# A nanobody against a GIY-YIG domain-containing protein

A glutamate on one strand of the target, a GIY-YIG domain-containing protein, offered two kinds of recognition at once: its side chain formed a salt bridge with the starting nanobody, while its backbone paired with the nanobody's CDR3 loop. All structures and binding outcomes described here were predicted by computation, and none came from an assay.

Target sequence: MPSKVALIWSVYILRCADGTLYTGIAKDVDGRLASHNDGAGAKYTRSRLPVRLVFREEVGDHGAALRREIKIKAMAAGEKRELIATAGMPSNRADIKNLSQ

Starting nanobody: EVQLLESGGGLVQPGGSLRLSCAASGFPFENYNMSWVRQAPGKGPEWVSGIDFYRGRTYYADSVKGRFTISRDNSKNTLYLQMNSLRAEDTAVYYCARLRLFGGRWLVDYRGQGTLVTVSS

The predicted pose of the binder on its target:
């Protein structure tokens, strides 16, 4: 079984109902997404519900996640769209290194 | 608890077809990228196909491109692999796998018990 580390921080991007993007960090992206859609999330998303997850990436500790979040927020809209579009599935065998358990 | 349960394997003649299913539970299936991995007897695991959660884009290993089709039904928490024009070299145990992105790399997070596909005359 692969090890699950409950303390791994992730960065995520949401598409809001108005088409804008929101970037955040969380240890539990699934739980955070639910909180956003229940109206218990950020002020920005509360007026733009529902929100949909479009990107998630595990990063590491809290500081690493904060740095990644800052980098993503600083991206131009086109760069952010490219990140979302190109962070899909691996395009070849070399990108999936951990196929065995 | 994350569970992935494959089914639909069996014995089929070359040129035949099979449809594999993977029932997912214990996580919000619609928010995860999914893939199929296979392991032929005496060989290491081989990535077969993947489907992303956001746009539903599909990806295939060259060895199966044009013959296999991955799909998902988020309302049923189910992943599928339609396998057509099967060949003896497709004989393997097929595993449903959940993927995670870590530091720019895709890793297998969980996989099921597998379902055996045997292609033989």
């Amino acid at each position: 079984m692969p090890s699950k580390v409950a303390l791994i921080w992730s960065v995520y991007i949401l598409r809001c109902a108005d088409g804008t993007l929101y970037t955040g960090i969380a240890k539990d992206v699934d739980g955070r997404l639910a909180s956003h859609n229940d109206g218990a999330g950020a002020k920005y998303t509360r007026s733009r519900l529902p929100v949909r997850l479009v990107f998630r990436e595990e990063v590491g500790d809290h500081g690493a996640a904060l740095r990644r979040e800052i980098k993503i927020k600083a991206m131009a809209a086109g760069e952010k769209r490219e990140l979302i579009a190109t962070a899909g599935m691996p395009s070849n065998r070399a990108d999936i290194k951990n196929l065995s358990q | 608890e994350v569970q992935l349960l494959e089914s639909g394997g069996g014995l089929v003649q070359p040129g035949g077809s099979l449809r594999l299913s993977c029932a997912a539970s214990g996580f919000p299936f619609e928010n995860y990228n999914m893939s199929w991995v296979r392991q032929a007897p005496g060989k290491g695991p081989e990535w077969v196909s993947g489907i992303d959660f956001y746009r539903g884009r599909t990806y295939y290993a060259d060895s199966v491109k044009g013959r296999f089709t991955i799909s998902r039904d988020n309302s049923k928490n189910t992943l599928y692999l339609q396998m057509n024009s099967l060949r003896a070299e497709d004989t393997a145990v097929y595993y449903c796998a959940r993927l995670r992105l870590f530091g720019g790399r895709w890793l297998v997070d969980y996989r099921g018990q597998g379902t055996l596909v045997t292609v033989s005359s």

Numbering runs sequentially along each chain and follows no antibody scheme. The glutamate was target Glu58. Nearby, the binder's CDR1 reached target Asp30 and Arg56, and CDR2 covered target Leu53 and Val54. All three CDRs touched target Met89, in a loop leading to the C-terminal segment. Each mutant was made from, and compared with, the best nanobody so far, called the parent.

## The central strand and the methionine loop

The combination of Asn33Asp, Phe53Asp and Leu99Ala, one in each CDR, was predicted to impair binding severely. In the parent, binder Asn33 and Leu99 lay against target Met89, and Phe53 covered target Leu53, Val54 and Arg56. The mutant could not be placed reliably on the target. Burying carboxylates against largely nonpolar surfaces is costly, which may explain the result, but no single mutation could be blamed.

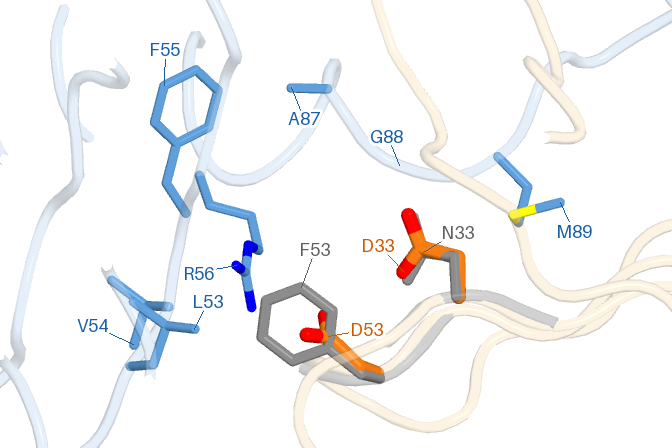
Phe53Asp and Asn33Asp are overlaid on the parent's pose near target Leu53, Val54, Arg56 and Met89, with old side chains gray, new ones orange and target residues blue. These views use one predicted model apiece and draw its polar contacts as dashes; the description keeps to bonds found in a majority of the models.

Glu30Lys, in CDR1, left predicted binding essentially unchanged. Neither side chain held a lasting contact with the target, which probably explains why a charge reversal mattered so little. The parent was kept.

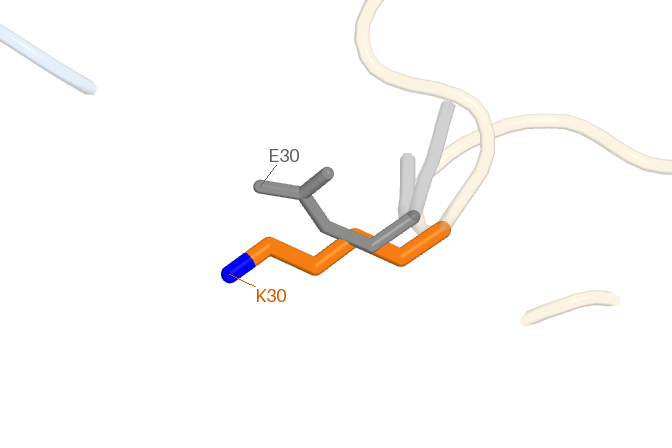
Glu30Lys is shown with no target residue near enough to draw.

Ile51Asp and Tyr54Thr in CDR2, with Leu101Asn in CDR3, were computed to be about neutral and were not retained. Position 51 stayed out of contact. Thr54 still touched target Val54 but lacked the tyrosine's hydrogen bond to target Arg15 and its contacts with Arg52 and Ile84. Asn101 gave up target Phe55 while preserving the backbone pairing with Glu58. New contacts, from binder Val37 to target Ile96 and binder Arg55 to target Ala85, may have offset the losses.

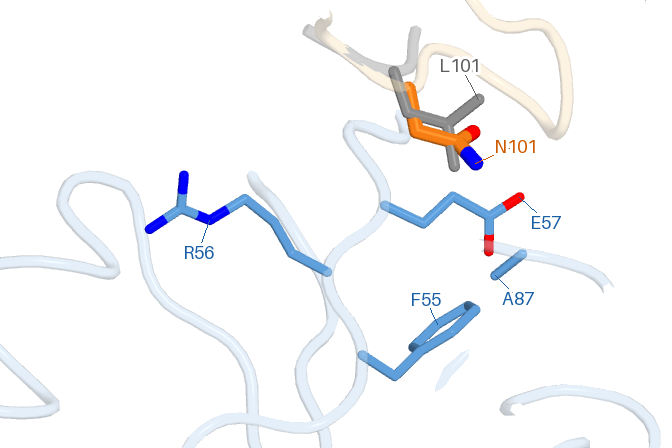
Leu101Asn is shown beside target Phe55, Arg56, Glu57 and Ala87.

With Glu30Ser and Gly103Ala, the modelled interaction was much as before, and the parent stood. Ser30 remained clear of the target. In CDR3, Ala103 made the same main-chain hydrogen bond to target Glu58 as the glycine had, so there appeared to be room for a methyl group.

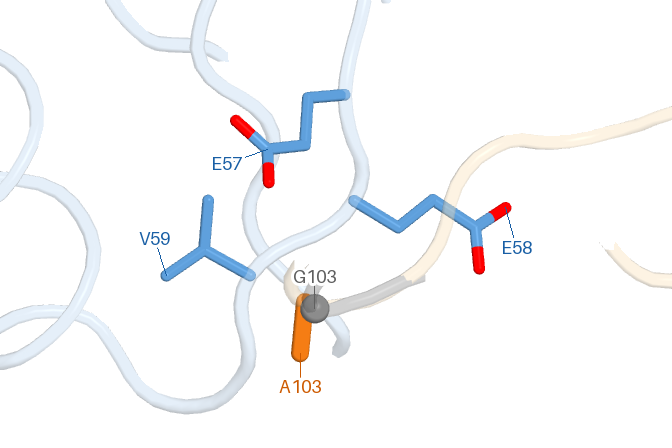
Gly103Ala is shown beside target Glu57, Glu58 and Val59.

Leu99Thr, in the binder's CDR3, was predicted to improve binding. The leucine had rested on target Met89, whereas the threonine had no stable partner. The nanobody shifted, and its Phe53 gained contact with target Phe55. The smaller residue may have allowed a better overall fit, although its own contacts did not explain the gain. This mutant became the parent.

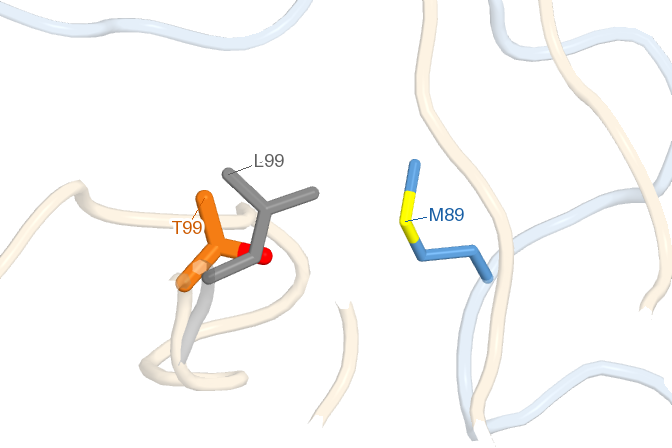
The binder's Leu99Thr is shown beside target Met89.

## The flanks of the central strand

A mutant carrying Asn31Tyr in CDR1, with Gly103Leu and Asp109Glu in CDR3, underperformed in silico and was dropped. Tyr31 added contact with target Leu33 and a hydrogen bond to Arg52, while binder Tyr54 ceased to lie against that arginine. Leu103 bonded to the backbone of target Glu58 and touched Val59. Glu109, unlike the uninvolved aspartate, brought a negative charge close to target Glu58, and that repulsion may have outweighed the added contacts.

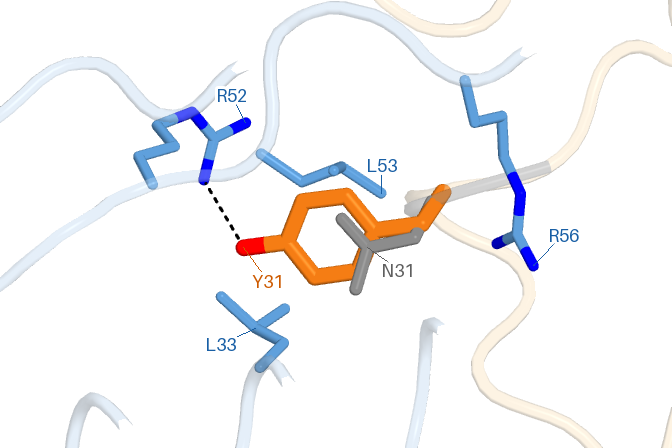
Asn31Tyr is shown among target Leu33, Arg52, Leu53 and Arg56.

Phe53Trp with Leu101Arg was predicted to diminish binding sharply. Binder Phe53 had spanned target residues Leu53 to Arg56, and Leu101 had rested against target Phe55 and Glu57. No dependable binding geometry emerged for the mutant. The larger ring or the long, charged arginine may have fitted poorly against the strand, but their effects could not be separated.

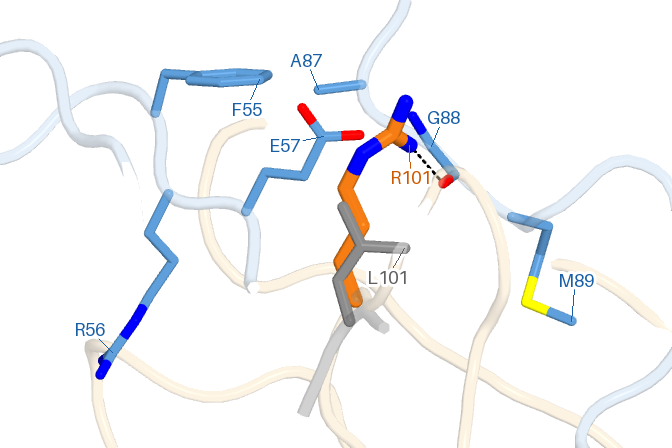
Leu101Arg is shown with target Phe55, Glu57, Ala87 and Met89.

## The methionine loop and the C-terminal strand

Tyr59Trp, in CDR2, made no appreciable difference to predicted binding. The tyrosine had only grazed target Thr86, Met89 and Ser91. The broader indole settled on that methionine, and binder Leu107 reached target Asp95, but these contacts brought no evident advantage and the parent was kept.

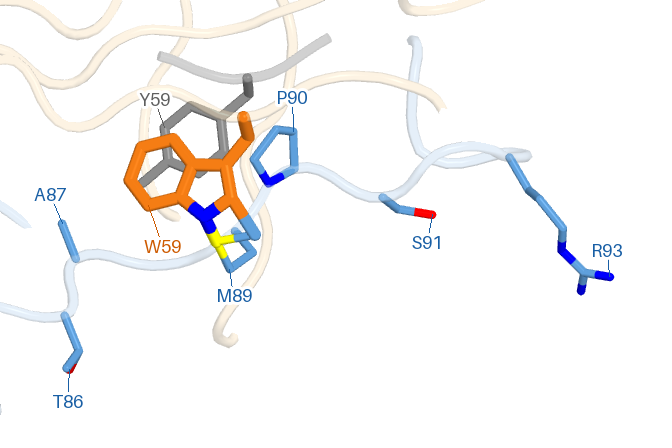
Tyr59Trp is shown beside target Thr86, Met89, Pro90 and Ser91.

Pro28Thr in CDR1, with Gly103Ala and Val108Leu in CDR3, was computed to be favorable. In a shifted pose, Thr28 kept the proline's contact with target Asp30 and added a hydrogen bond, which proline cannot donate. Binder Asn31 also bonded to that aspartate, replacing Tyr32, and Ala103 paired with the backbone of target Glu58. Where Val108 had merely brushed the target's tail, Leu108 lay against target Ile96 and paired with the backbone of Lys97. Since Gly103Ala had appeared in a neutral mutant, the other two mutations were the likelier contributors, though neither was isolated. All three were carried forward.

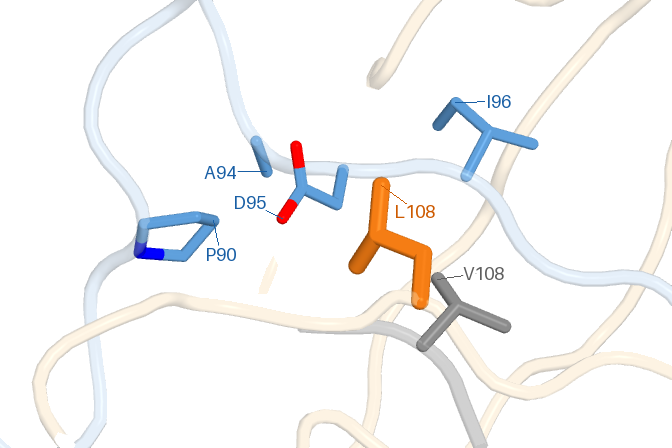
Val108Leu is shown near target Pro90, Ala94, Asp95 and Ile96, with the old binder overlaid on the new pose.

Arg100Tyr with Phe102Ala, both in CDR3, made the modelled interaction far weaker. Tyr100 touched target Glu58 but could not replace the arginine's salt bridge, and Ala102 scarcely reached the glutamate that the phenylalanine had covered. Binder Ala103 lost its backbone bond there too. Charge pairing, cover and main-chain bonding thus deteriorated together around one target residue, a plausible reason for so large an effect.

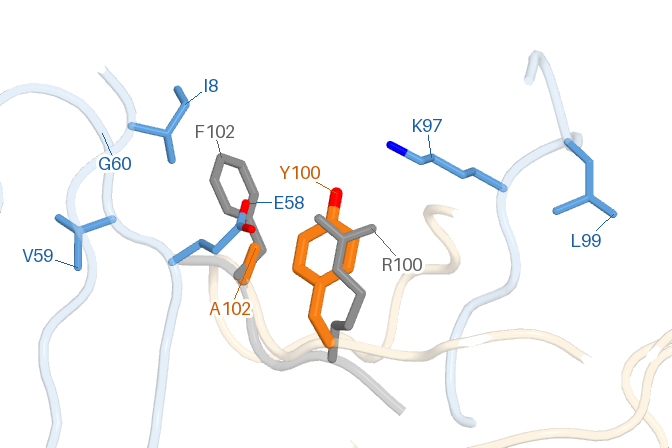
Arg100Tyr and Phe102Ala are shown near target Ile8, Glu58, Val59 and Lys97.

Asp109Gly was predicted to boost binding and gave the next parent. The aspartate had only skimmed target Leu99, and the glycine had no lasting contact, so the contacts offered no explanation. Glycine may have eased the CDR3 backbone or removed an unhelpful charge. The latter would fit the earlier result with glutamate at this position.

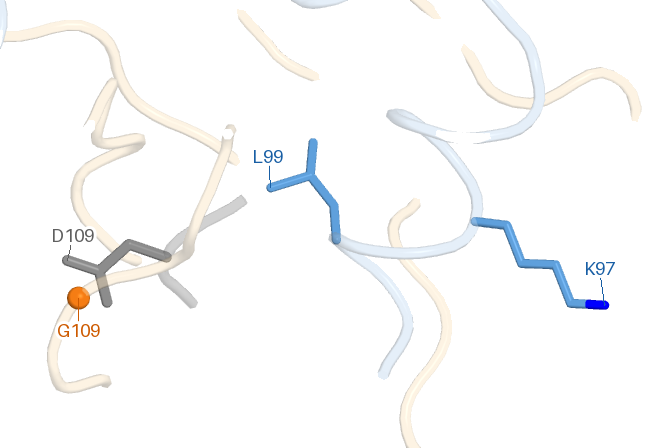
Asp109Gly is shown beside target Lys97 and Leu99.

## The surface beneath CDR2

Tyr54Leu with Arg55Ser was computed to be unfavorable. Leu54 retained only target Val54, giving up hydrogen bonds to target Arg15 and Arg52 and contact with Ile84. Neither residue at position 55 engaged the target steadily. Binder Asn31 also lost its bond to target Asp30, while binder Asp62 gained a salt bridge to target Arg93. Because Thr54 had been tolerated in an earlier combination, loss of the tyrosine was not a sufficient explanation.

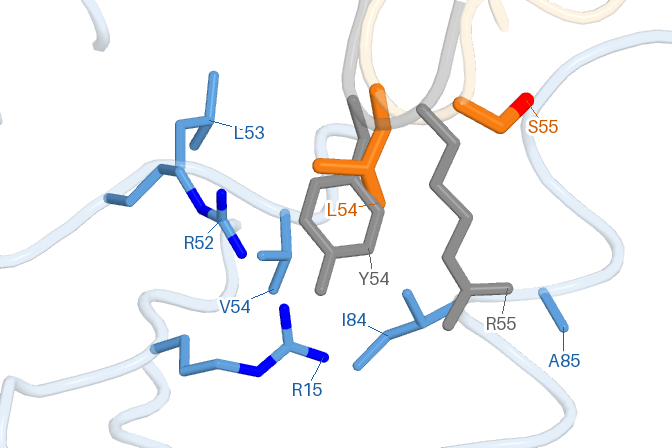
Tyr54Leu and Arg55Ser are shown near target Arg15, Arg52, Val54 and Ile84.

Phe53His with Gly104Arg performed about as well as the parent in silico and was not adopted. His53 covered less of the strand than the phenylalanine had, but hydrogen-bonded to the backbone of target Leu53. In CDR3, Arg104 preserved the main-chain bond to target Glu57 and reached Arg68. The new interactions may have balanced the lost nonpolar contact.

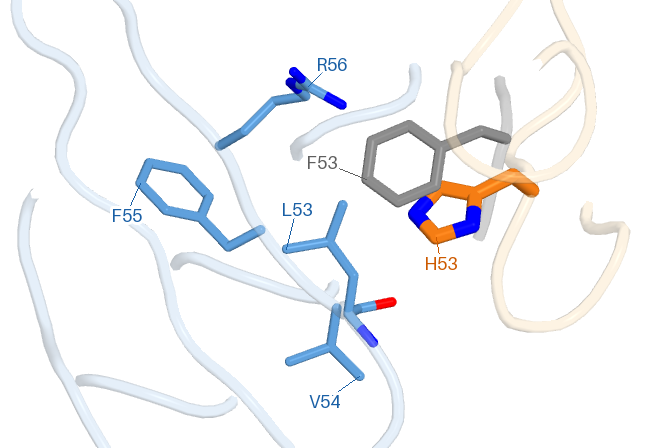
Phe53His is shown against target Leu53, Val54, Phe55 and Arg56.

## The end of CDR3 and the edge of CDR2

Leu107Val, in CDR3, was predicted to impair binding, and the parent stood. Both side chains made only glancing contact with target Leu99, leaving the result unexplained by the contacts.

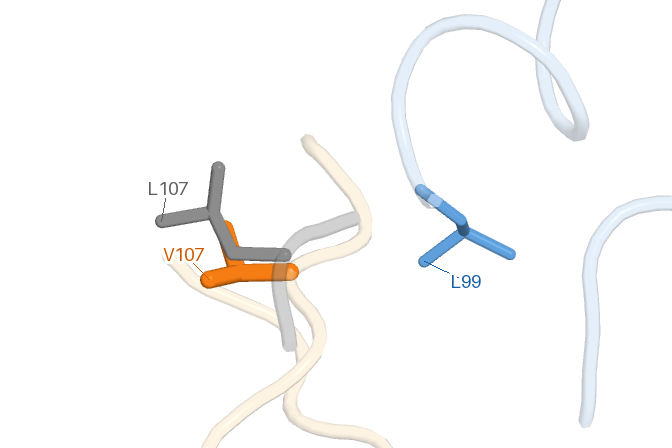
Leu107Val is shown beside target Leu99.

Tyr59Trp combined with Leu107Val outperformed the parent in silico, and both were carried forward. The tyrosine had by now come to rest on target Met89, and the tryptophan extended that contact to Gly88. Val107 lightly touched target Asp95 and Lys97, while binder Thr99 gained target Gly88 and binder Leu101 gained target Ala87. Since Leu107Val alone had been unfavorable in this same parent, the tryptophan made the difference, perhaps by laying its flat ring over the loop. Its neutral showing in an earlier parent suggested that the benefit depended on the surrounding sequence.

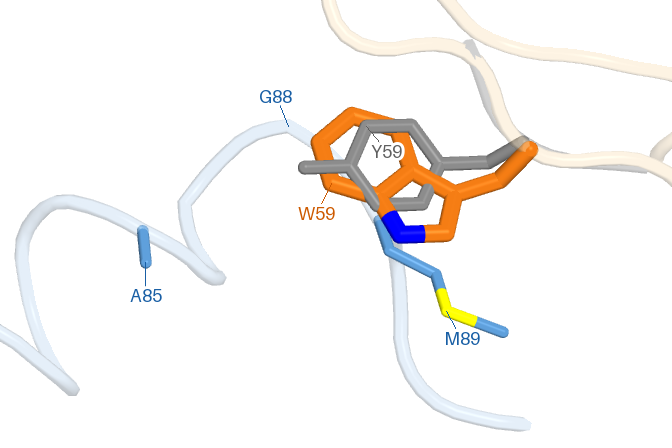
Tyr59Trp is shown near target Ala85, Gly88 and Met89, with the old binder overlaid on the new pose.

With Asp52Thr and Trp59Phe in CDR2 and Tyr110Asn in CDR3, the modelled interaction became weaker. The pose shifted, Thr52 met target Ala87, and Phe59 touched target Thr86 and Met89 but not Gly88. Binder Tyr110 had lain along target Ile96, Lys97 and Asn98 and paired with the backbone there, whereas Asn110 held none of these contacts. Release of this strand was a plausible cause, although binder Thr28 also lost its hydrogen bond to target Asp30.

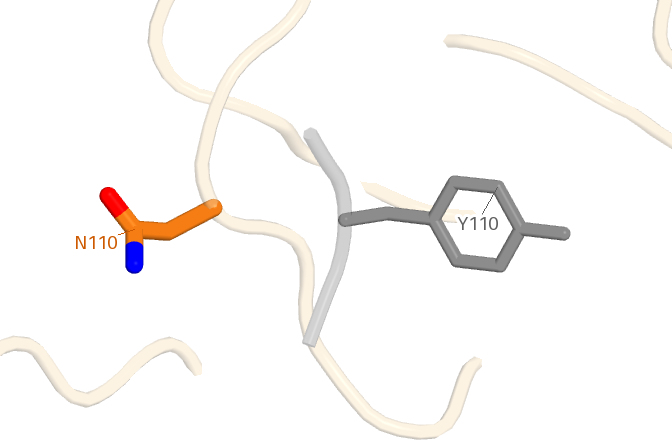
Tyr110Asn is shown with the old binder overlaid on the new pose and no target residue near enough to draw.

## The interface as a whole

The best design was the Tyr59Trp and Leu107Val mutant, which had inherited Pro28Thr, Leu99Thr, Gly103Ala, Val108Leu and Asp109Gly. Its predicted binding was far better than that of the starting nanobody, and its interface was modelled with confidence.

Final nanobody: EVQLLESGGGLVQPGGSLRLSCAASGFTFENYNMSWVRQAPGKGPEWVSGIDFYRGRTWYADSVKGRFTISRDNSKNTLYLQMNSLRAEDTAVYYCARTRLFAGRWVLGYRGQGTLVTVSS

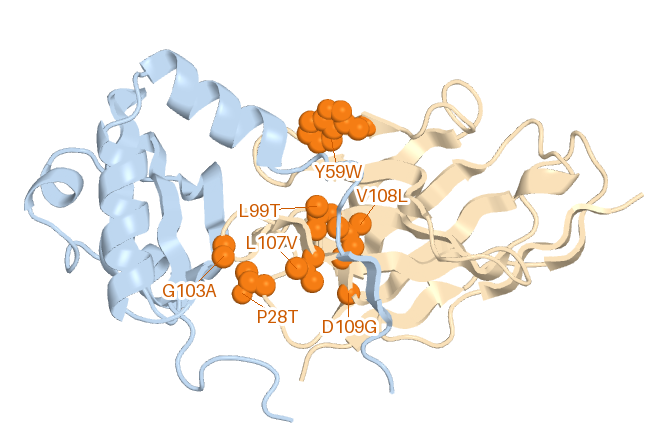
The final complex is shown with the target pale blue, the binder pale orange and the side chains that differ from the start as orange spheres.

The predictions favored a binder whose CDR3 paired with two target strands. At target Glu58, this meant a positive charge at binder position 100, an aromatic ring at 102 and backbone bonds from 101 and a small residue at 103. Along target Asp95 to Leu99, it meant large nonpolar or aromatic residues, with binder Trp106, Leu108 and Tyr110 combining side-chain contact and backbone pairing. Threonine was preferred to leucine at binder position 99, and glycine to aspartate at 109. The favored design also placed a hydrogen-bond donor at 28 for target Asp30, rings at 53 and 54 over target Leu53 and Val54, and tryptophan at 59 over target Gly88 and Met89.

The predictions disfavored Val107 without Trp59. On the less certain evidence of combined mutations, they also argued against stripping Arg100 and Phe102, replacing Tyr110 with a small polar residue, placing acidic residues at binder positions 33, 53 or 109, and enlarging the side chains at 53 and 101 together.